The starting design was a nanobody that lay along a strand of its target, an SH3 domain-containing protein from Acinetobacter. All structures and binding effects described here, however plausible, were computed rather than measured.

Target sequence: MKLILLFLMLIPVSSIANSEMRLACENLSKIANENSLQYGTKYAFKVQGLKGTRVHFHSAPSKYCVNKNLFIIPNDSVIAYQEFINENQQWFYAKYIDKDGNDHNGWFLQENFKLTGSISTTLTP

Starting binder: QVQLVESGGGLVQPGGSLRLSCAASGFTLSRHVMSWVRQAPGEGFEWVSSIDIDGETDDGDSAKGRFTTSRDDAKNTLYLQMSNLQPEDTGVYYCATGMLMGGRLPPDSWGQGTQVTVSS

In silico complex, binder last:
Amino acid sequence: MKLILLFLMLIPVSSIANSEMRLACENLSKIANENSLQYGTKYAFKVQGLKGTRVHFHSAPSKYCVNKNLFIIPNDSVIAYQEFINENQQWFYAKYIDKDGNDHNGWFLQENFKLTGSISTTLTP
Amino acid sequence: QVQLVESGGGLVQPGGSLRLSCAASGFTLSRHVMSWVRQAPGEGFEWVSSIDIDGETDDGDSAKGRFTTSRDDAKNTLYLQMSNLQPEDTGVYYCATGMLMGGRLPPDSWGQGTQVTVSS
């Protein structure tokens, strides 16, 4: 009778959790985009906070979906046109244009921002 | 109809002052981010300043310390008070909705402009 010794490679729990979290964030992003409240216009918002504050992009409207490498700072402006309530908080999907002219889009907690006004004179239902 | 009409431009000597006006119709100006934009001969558009719904202003580098943006909500009118004008300030000045992020987001609506000429 051959002794089959299976060498169990311990897969890092953090590696599996990161993969499952990425899929969860992708699924939440789809749900949020399909079920968001559309503003019907575009609004400008400005990051609030003291000097040194960082407001990170999120791939979906959840604290677990943070992009740790991409953030904006106080007085940066974004354009938002839809919102989604999750985790008992208001999130909006917003665009930021960097100094090189590149678009960056993501979900943010609305509470980190101040409304600065509408940027469109036309409303679309 | 949404309309923005600039006025108050003209010829001025270096060191002089002008006040530009922008009359808005067809929308409530005080609910929008409003901007002043200029274009010098043969150049692209330059963001001058913006005012938000709370009346807070954000100024471009060329405008800081010399230009003041304000509005009169009762008249639905935006103003640009320009002082210590220099030949580099020569151009067509436009009132616009939007034009955020220092000019990286183009305006949604704007007027026909008013000419400012600073002769040395």

Residues are numbered sequentially along each chain, not by an antibody convention. The binder's CDR1 and CDR2 loops paired backbone to backbone with target Ser118 and Thr116, while binder Asp52, Asp54 and Glu56 formed salt bridges with target Lys114. CDR3 covered a hydrophobic patch around target Ile79 and Ile97 and also reached the target loop bearing Ser120 and Thr121.

## Trial 1: His32 and Met101

The binder mutations were His32 to Tyr and Met101 to Ile. The histidine had touched target Ser118 and hydrogen-bonded to the Ser120 backbone; the methionine had covered target Ser77, Val78, Ile79 and Ile97. The variant was a weaker predicted binder than the parent sequence, the best design so far. Tyr32 still lay against the target, but Ile101 made no lasting contact, suggesting that the shorter, branched side chain could not reach the patch.

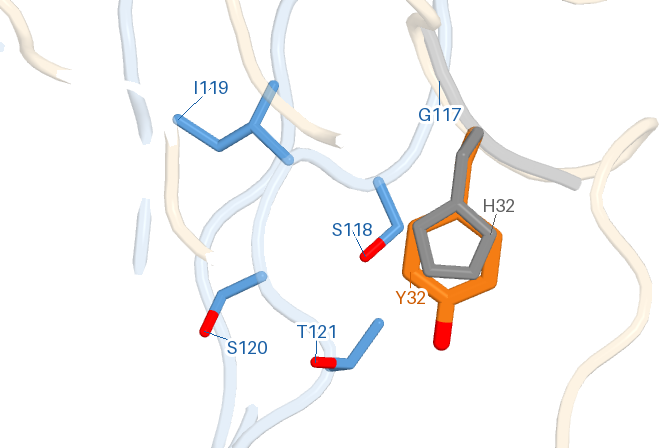
His32 (gray) to Tyr (orange), with target residues Gly117 through Thr121 in blue. Throughout, dashed lines are the polar contacts of just the one model drawn; the description keeps to bonds found in a majority of the models.

## Trial 2: Phe27 and Thr97

Phe27 to Tyr and Thr97 to Ser altered two binder residues that rested on target Thr121. With both in place, predicted binding fell far below that of the parent sequence. Tyr27 only grazed Thr121, Ser97 lost steady contact, and the binder shifted, separating its Val33 from target Gly117, Ser118 and Ile119. Either mutation could have been responsible.

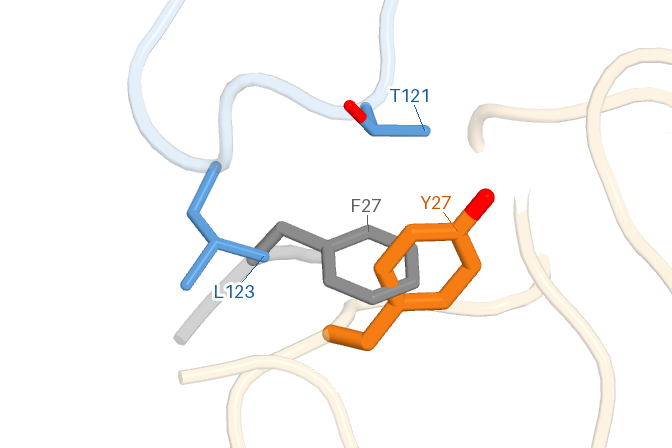
Phe27 to Tyr, beside target Thr121 and Leu123.

## Trial 3: His32 and Asp52

His32 to Asn changed a binder contact with target Ser118 and Ser120, and Asp52 to His changed one with target Lys114 and Thr116. The computed consequence was a large loss of binding. The variant could not be placed reliably, so a role for the lost ring or negative charge remained conjecture.

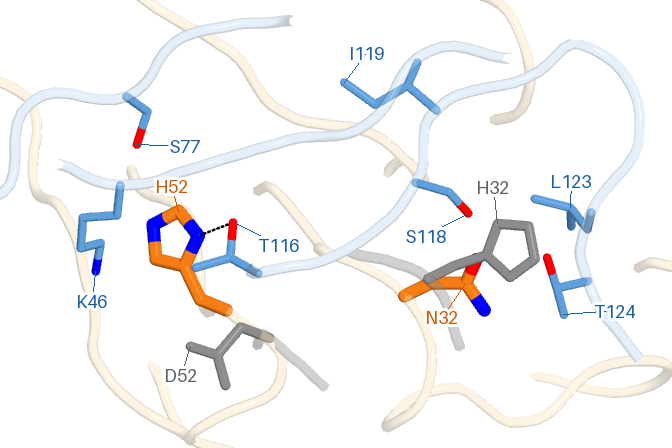
His32 to Asn and Asp52 to His, with target residues including Thr116, Ser118 and Ile119.

## Trial 4: Gly98

The mutation Gly98 to Leu added a side chain where CDR3 had just brushed target Ile119. Predicted affinity fell steeply, and no dependable binding arrangement emerged. Leucine may have lacked room, or the loop may have needed glycine's backbone freedom.

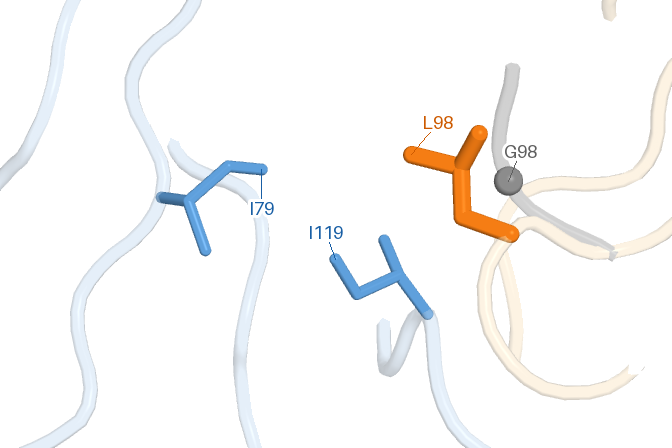
Gly98 to Leu, overlaid on the parent's pose near target Ile79 and Ile119.

## Trial 5: Phe27 and Ile53

Phe27 to Tyr was paired with Ile53 to His. Binder Phe27 had touched target Thr121, and Ile53 had lain along target Leu115, Thr116 and Gly117. The variant showed a large loss in predicted affinity and had no well-defined placement. A polar ring might have suited the strand poorly, although the mutations were not separated.

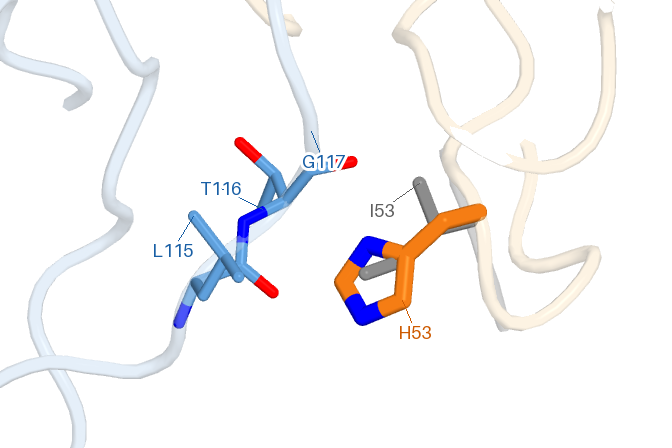
Ile53 to His, overlaid on the parent's pose beside target Leu115, Thr116 and Gly117.

## Trial 6: Ile53

Ile53 to Leu moved a methyl branch in the binder residue that paired with the backbone of target Thr116. Taking on this mutation was predicted to weaken binding greatly, and the complex became uncertain. Since leucine is similarly hydrophobic, shape probably mattered: isoleucine's branch next to the backbone favors the extended conformation used in strand pairing.

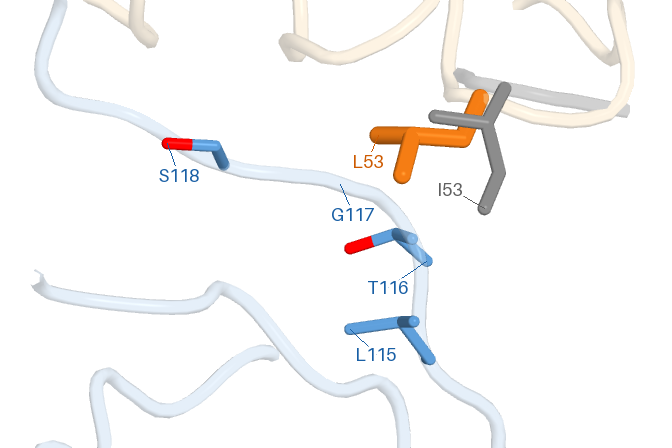
Ile53 to Leu, overlaid on the parent's pose along target Leu115 through Ser118.

## Trial 7: Asp52

Asp52 to Asn neutralized a binder side chain that had formed a salt bridge with target Lys114 and touched Thr116. The result was a far weaker predicted binder than the parent sequence, with no reliable orientation. Because the two side chains are nearly equal in size, the carboxylate itself appeared to matter.

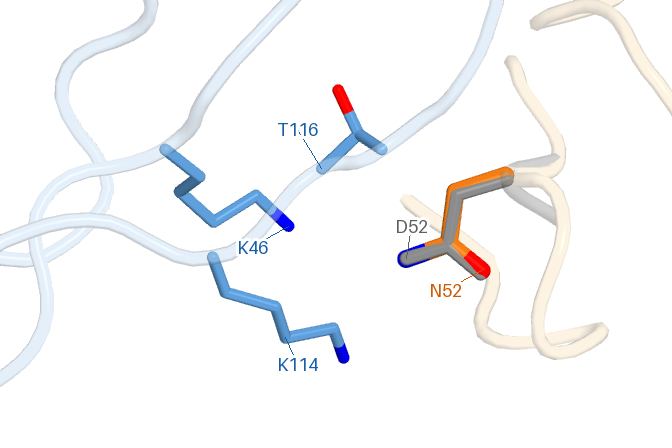
Asp52 to Asn, overlaid on the parent's pose with target Lys46, Lys114 and Thr116.

## Trial 8: Leu100

Leu100 to Phe enlarged a binder residue that had skimmed target Ala44, Ile79 and Ile119. With it in place, the binder roughly matched the parent sequence in predicted binding, and the mutation was not kept. The ring found no steady partner, so its extra hydrophobic surface apparently went unused.

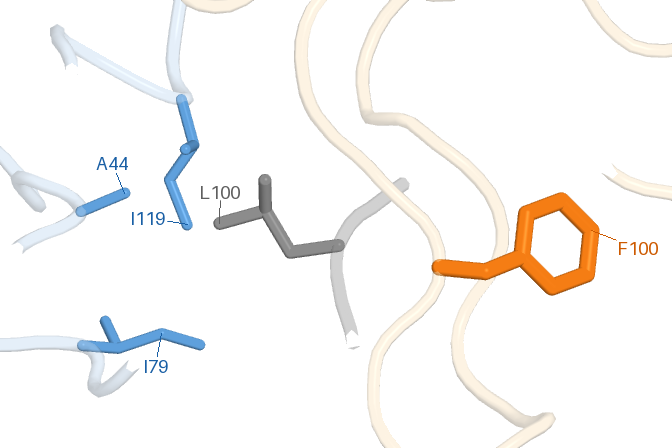
Leu100 to Phe, near target Ala44, Ile79 and Ile119.

## Trial 9: Glu56 and Leu100

Glu56 to Asp shortened a binder acid paired with target Lys114, while Leu100 to Arg put a charge at the margin of the hydrophobic patch. The computed consequence was a gain in binding, and both mutations entered the parent sequence. Asp56 kept the salt bridge, and Arg100 made no persistent contact. Binder Arg104 gained a hydrogen bond to the backbone of target Gly101 but also approached the like-charged target Lys95. CDR3 may have settled differently, though neither mutation could be credited alone.

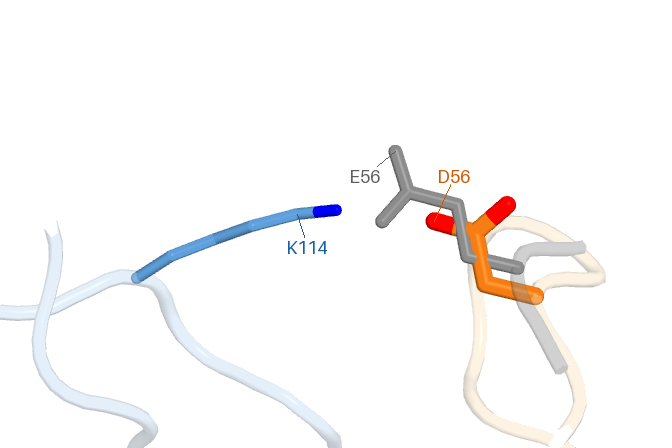
Glu56 to Asp, beside target Lys114.

## Trial 10: Val33 and Met101

The binder received Val33 to Asn and Met101 to Phe. The valine had contacted target Thr116, Gly117 and Ile119, and the methionine target Ser77, Ile79 and Ile97. Predicted affinity dropped sharply, leaving no trustworthy complex. A polar amide against the strand or a rigid ring on the patch could each have disturbed the fit.

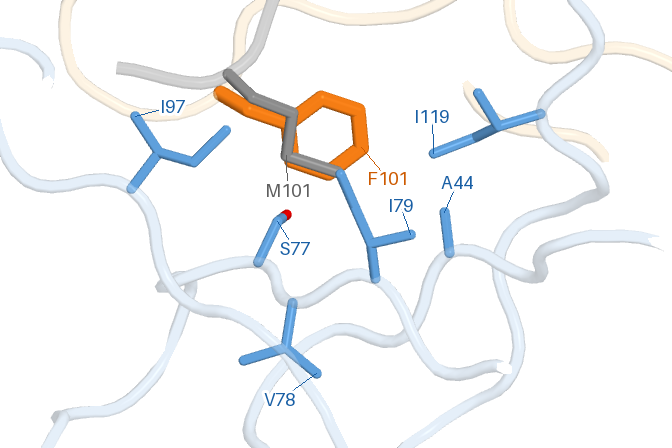
Met101 to Phe, among target residues including Ser77, Ile79 and Ile97.

## Trial 11: Pro107

Pro107 to Ala changed a CDR3 residue with no sustained target contact. The variant gained predicted affinity and became the parent sequence. Ala107 made no steady contact either, so the interface did not explain the gain; releasing proline's backbone constraint may have helped the loop.

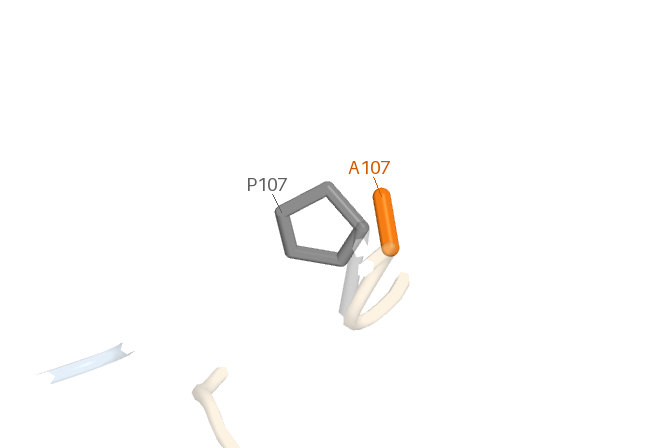
Pro107 to Ala, with no target residue near enough to be drawn.

## Trial 12: His32

His32 to Phe replaced the binder ring that touched target Ser118 and hydrogen-bonded to the Ser120 backbone. Adopting it was predicted to leave binding about the same, and the parent sequence stood. Phe32 lay against target Ser118, Ser120 and Thr121, and binder Asp108 gained a hydrogen bond to Ser120. These contacts perhaps offset the lost histidine bond.

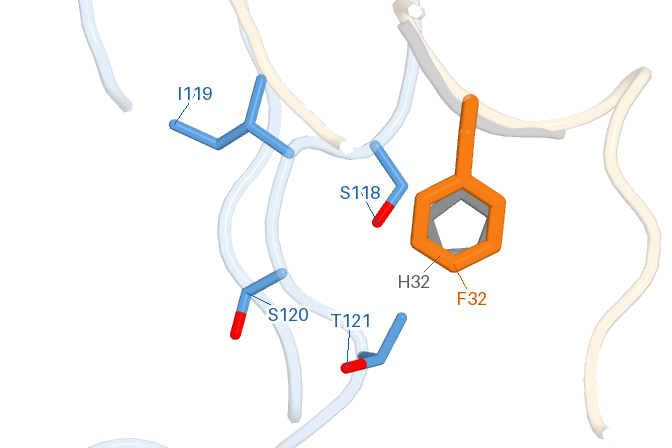
His32 to Phe, beside target Ser118 through Thr121.

## Trial 13: Ile53 and Arg104

Ile53 to Ser accompanied Arg104 to Thr. Binder Ile53 had lined the target strand, while Arg104 had touched target Ile97, bonded to the Gly101 backbone and formed a salt bridge with target Asp103. This was a far weaker predicted binder than the parent sequence, and its position was unresolved. Either small polar replacement could have surrendered too much contact.

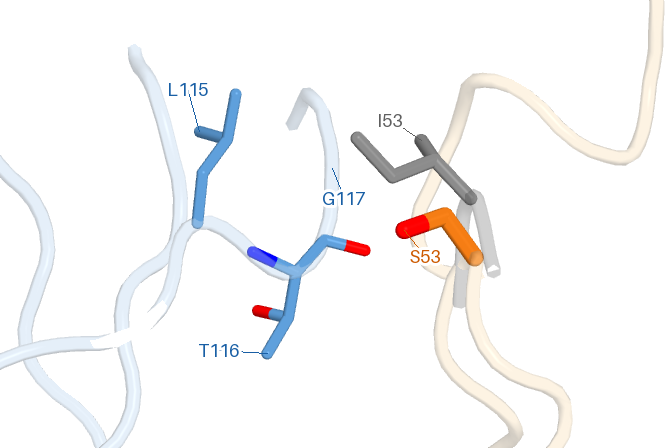
Ile53 to Ser, with target Leu115, Thr116 and Gly117.

## Trial 14: Met99 and Met101

The mutations were Met99 to Leu and Met101 to Arg. Binder Met99 had lightly touched target Ala44, Ser77, Thr116 and Ile119, whereas Met101 had rested on target Ser77, Ile79 and Ile97. With both in place, the binder fell far short of the parent sequence in predicted affinity and could not be placed with confidence. Burying a charge against isoleucines was a plausible cause, though Leu99 may have contributed.

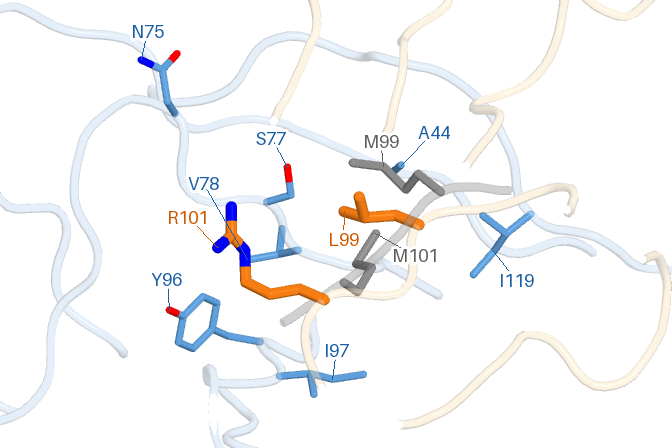
Met99 to Leu and Met101 to Arg, with target residues including Ala44, Ser77 and Ile97.

## Trial 15: Phe27 and Arg104

Phe27 to Leu altered a binder contact with target Thr121, and Arg104 to Pro altered those with target Ile97, Gly101 and Asp103. The modelled consequence was a large loss of binding, with no settled pose. Proline could not supply arginine's polar bonds and might have distorted CDR3, but its effect was not isolated.

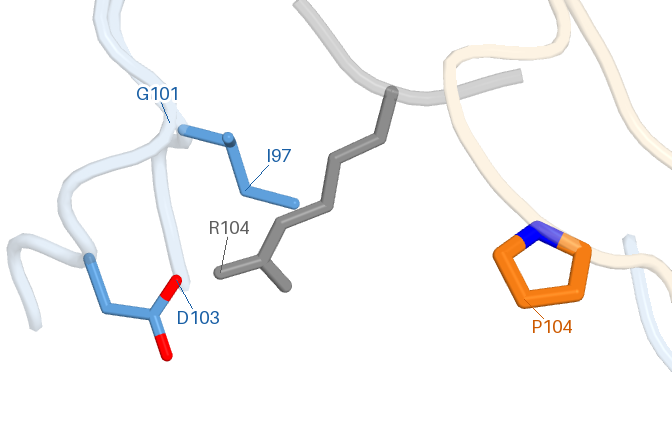
Arg104 to Pro, overlaid on the parent's pose near target Ile97, Gly101 and Asp103.

## Trial 16: Arg31 and His32

The binder was modified by Arg31 to Ser and His32 to Tyr. Arg31 had paired with the backbone of target Ser118, and His32 had engaged target Ser118 and Ser120. Predicted affinity held about steady, and neither mutation was kept. Ser31 preserved the backbone bond, and Tyr32 touched target Ser118, Ser120 and Thr121. This tolerance of tyrosine pointed to Met101 to Ile as the likelier cause of the loss in trial 1.

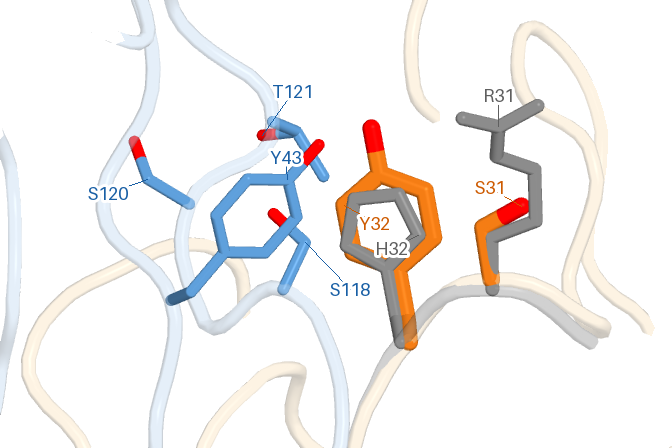
Arg31 to Ser and His32 to Tyr, with target Tyr43, Ser118, Ser120 and Thr121.

## Trial 17: Pro106 and Asp108

Pro106 to Val was combined with Asp108 to Phe. Binder Pro106 had no steady partner, while Asp108 had touched target Ser120 and hydrogen-bonded to Thr121. The variant gained predicted affinity and became the parent sequence. Phe108 lay against target Lys42, Ile119 and Ser120, and Val106 grazed target Ile79, Ile97 and Ile119. Binder Thr97 exchanged its contact with target Thr121 for a hydrogen bond to the Ile119 backbone. New nonpolar contact may have outweighed the lost aspartate bonds, though removing proline could also have helped.

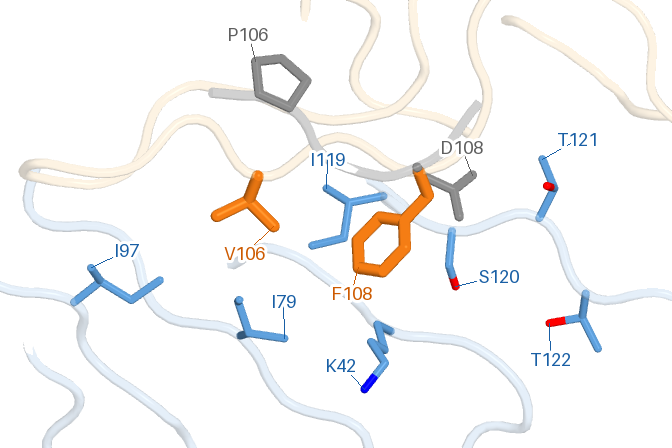
Pro106 to Val and Asp108 to Phe, with target residues including Lys42, Ile79, Ile119 and Ser120.

## Trial 18: Val33

Val33 to Leu lengthened a binder side chain seated on target Thr116, Gly117 and Ile119. Taking it on was predicted to weaken binding, so the parent sequence was retained. Leu33 kept the backbone bond to target Ser118 but lost Thr116. Binder Thr97 gained contact with target Ile119, while binder Met101 left target Ala44. The longer side chain probably fitted the strand less closely.

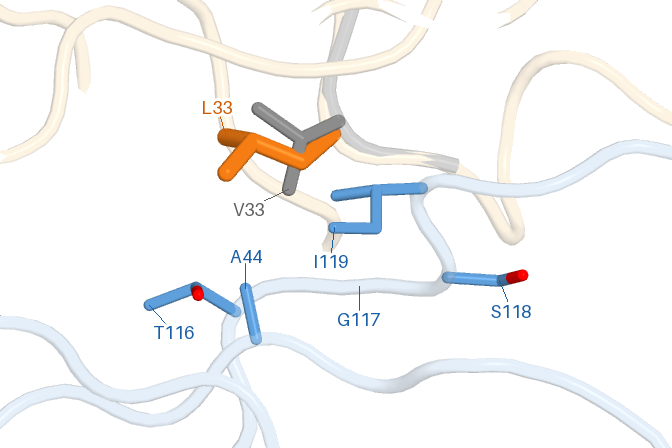
Val33 to Leu, beside target Ala44 and Thr116 through Ile119.

## What the target favored

The best design came from trial 17 and carried Glu56 to Asp, Leu100 to Arg, Pro106 to Val, Pro107 to Ala and Asp108 to Phe. Its predicted binding was far better than that of the starting design, and its interface was modelled with confidence.

Final binder: QVQLVESGGGLVQPGGSLRLSCAASGFTLSRHVMSWVRQAPGEGFEWVSSIDIDGDTDDGDSAKGRFTTSRDDAKNTLYLQMSNLQPEDTGVYYCATGMRMGGRLVAFSWGQGTQVTVSS

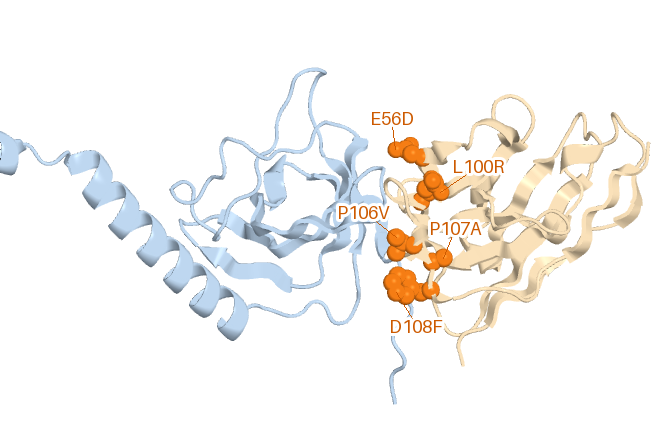
The whole final complex, with the target pale blue, the binder pale orange and the side chains that differ from the start as orange spheres.

The predictions favored a binder that paired with target Thr116 and Ser118 through the backbones of its residues 31, 33 and 53. The beta-branched Val33 and Ile53 suited this strand, and even leucine was a poorer substitute at either position. Binder position 32 accepted histidine, phenylalanine or tyrosine. Near target Lys114, acidic CDR2 residues appeared to suit. Asp52 was strongly preferred to asparagine in the starting design, although only Asp54 retained a salt bridge in the final complex.

On the target's Ile79 and Ile97 patch, the predictions favored a flexible, nonpolar Met101, with binder Arg104 reaching the polar groups alongside. They also favored keeping binder Phe27 and Thr97 near the target's Ile119 to Thr121 loop, although the evidence for these four positions came from paired mutations. Room for predicted improvement lay mainly late in CDR3, with alanine at 107 and the combination of valine at 106 and phenylalanine at 108. The changes to avoid were bulk at binder Gly98, loss of the acid at 52, reshaped or polar side chains at 33 and 53, and probably branched, aromatic or charged replacements for Met101.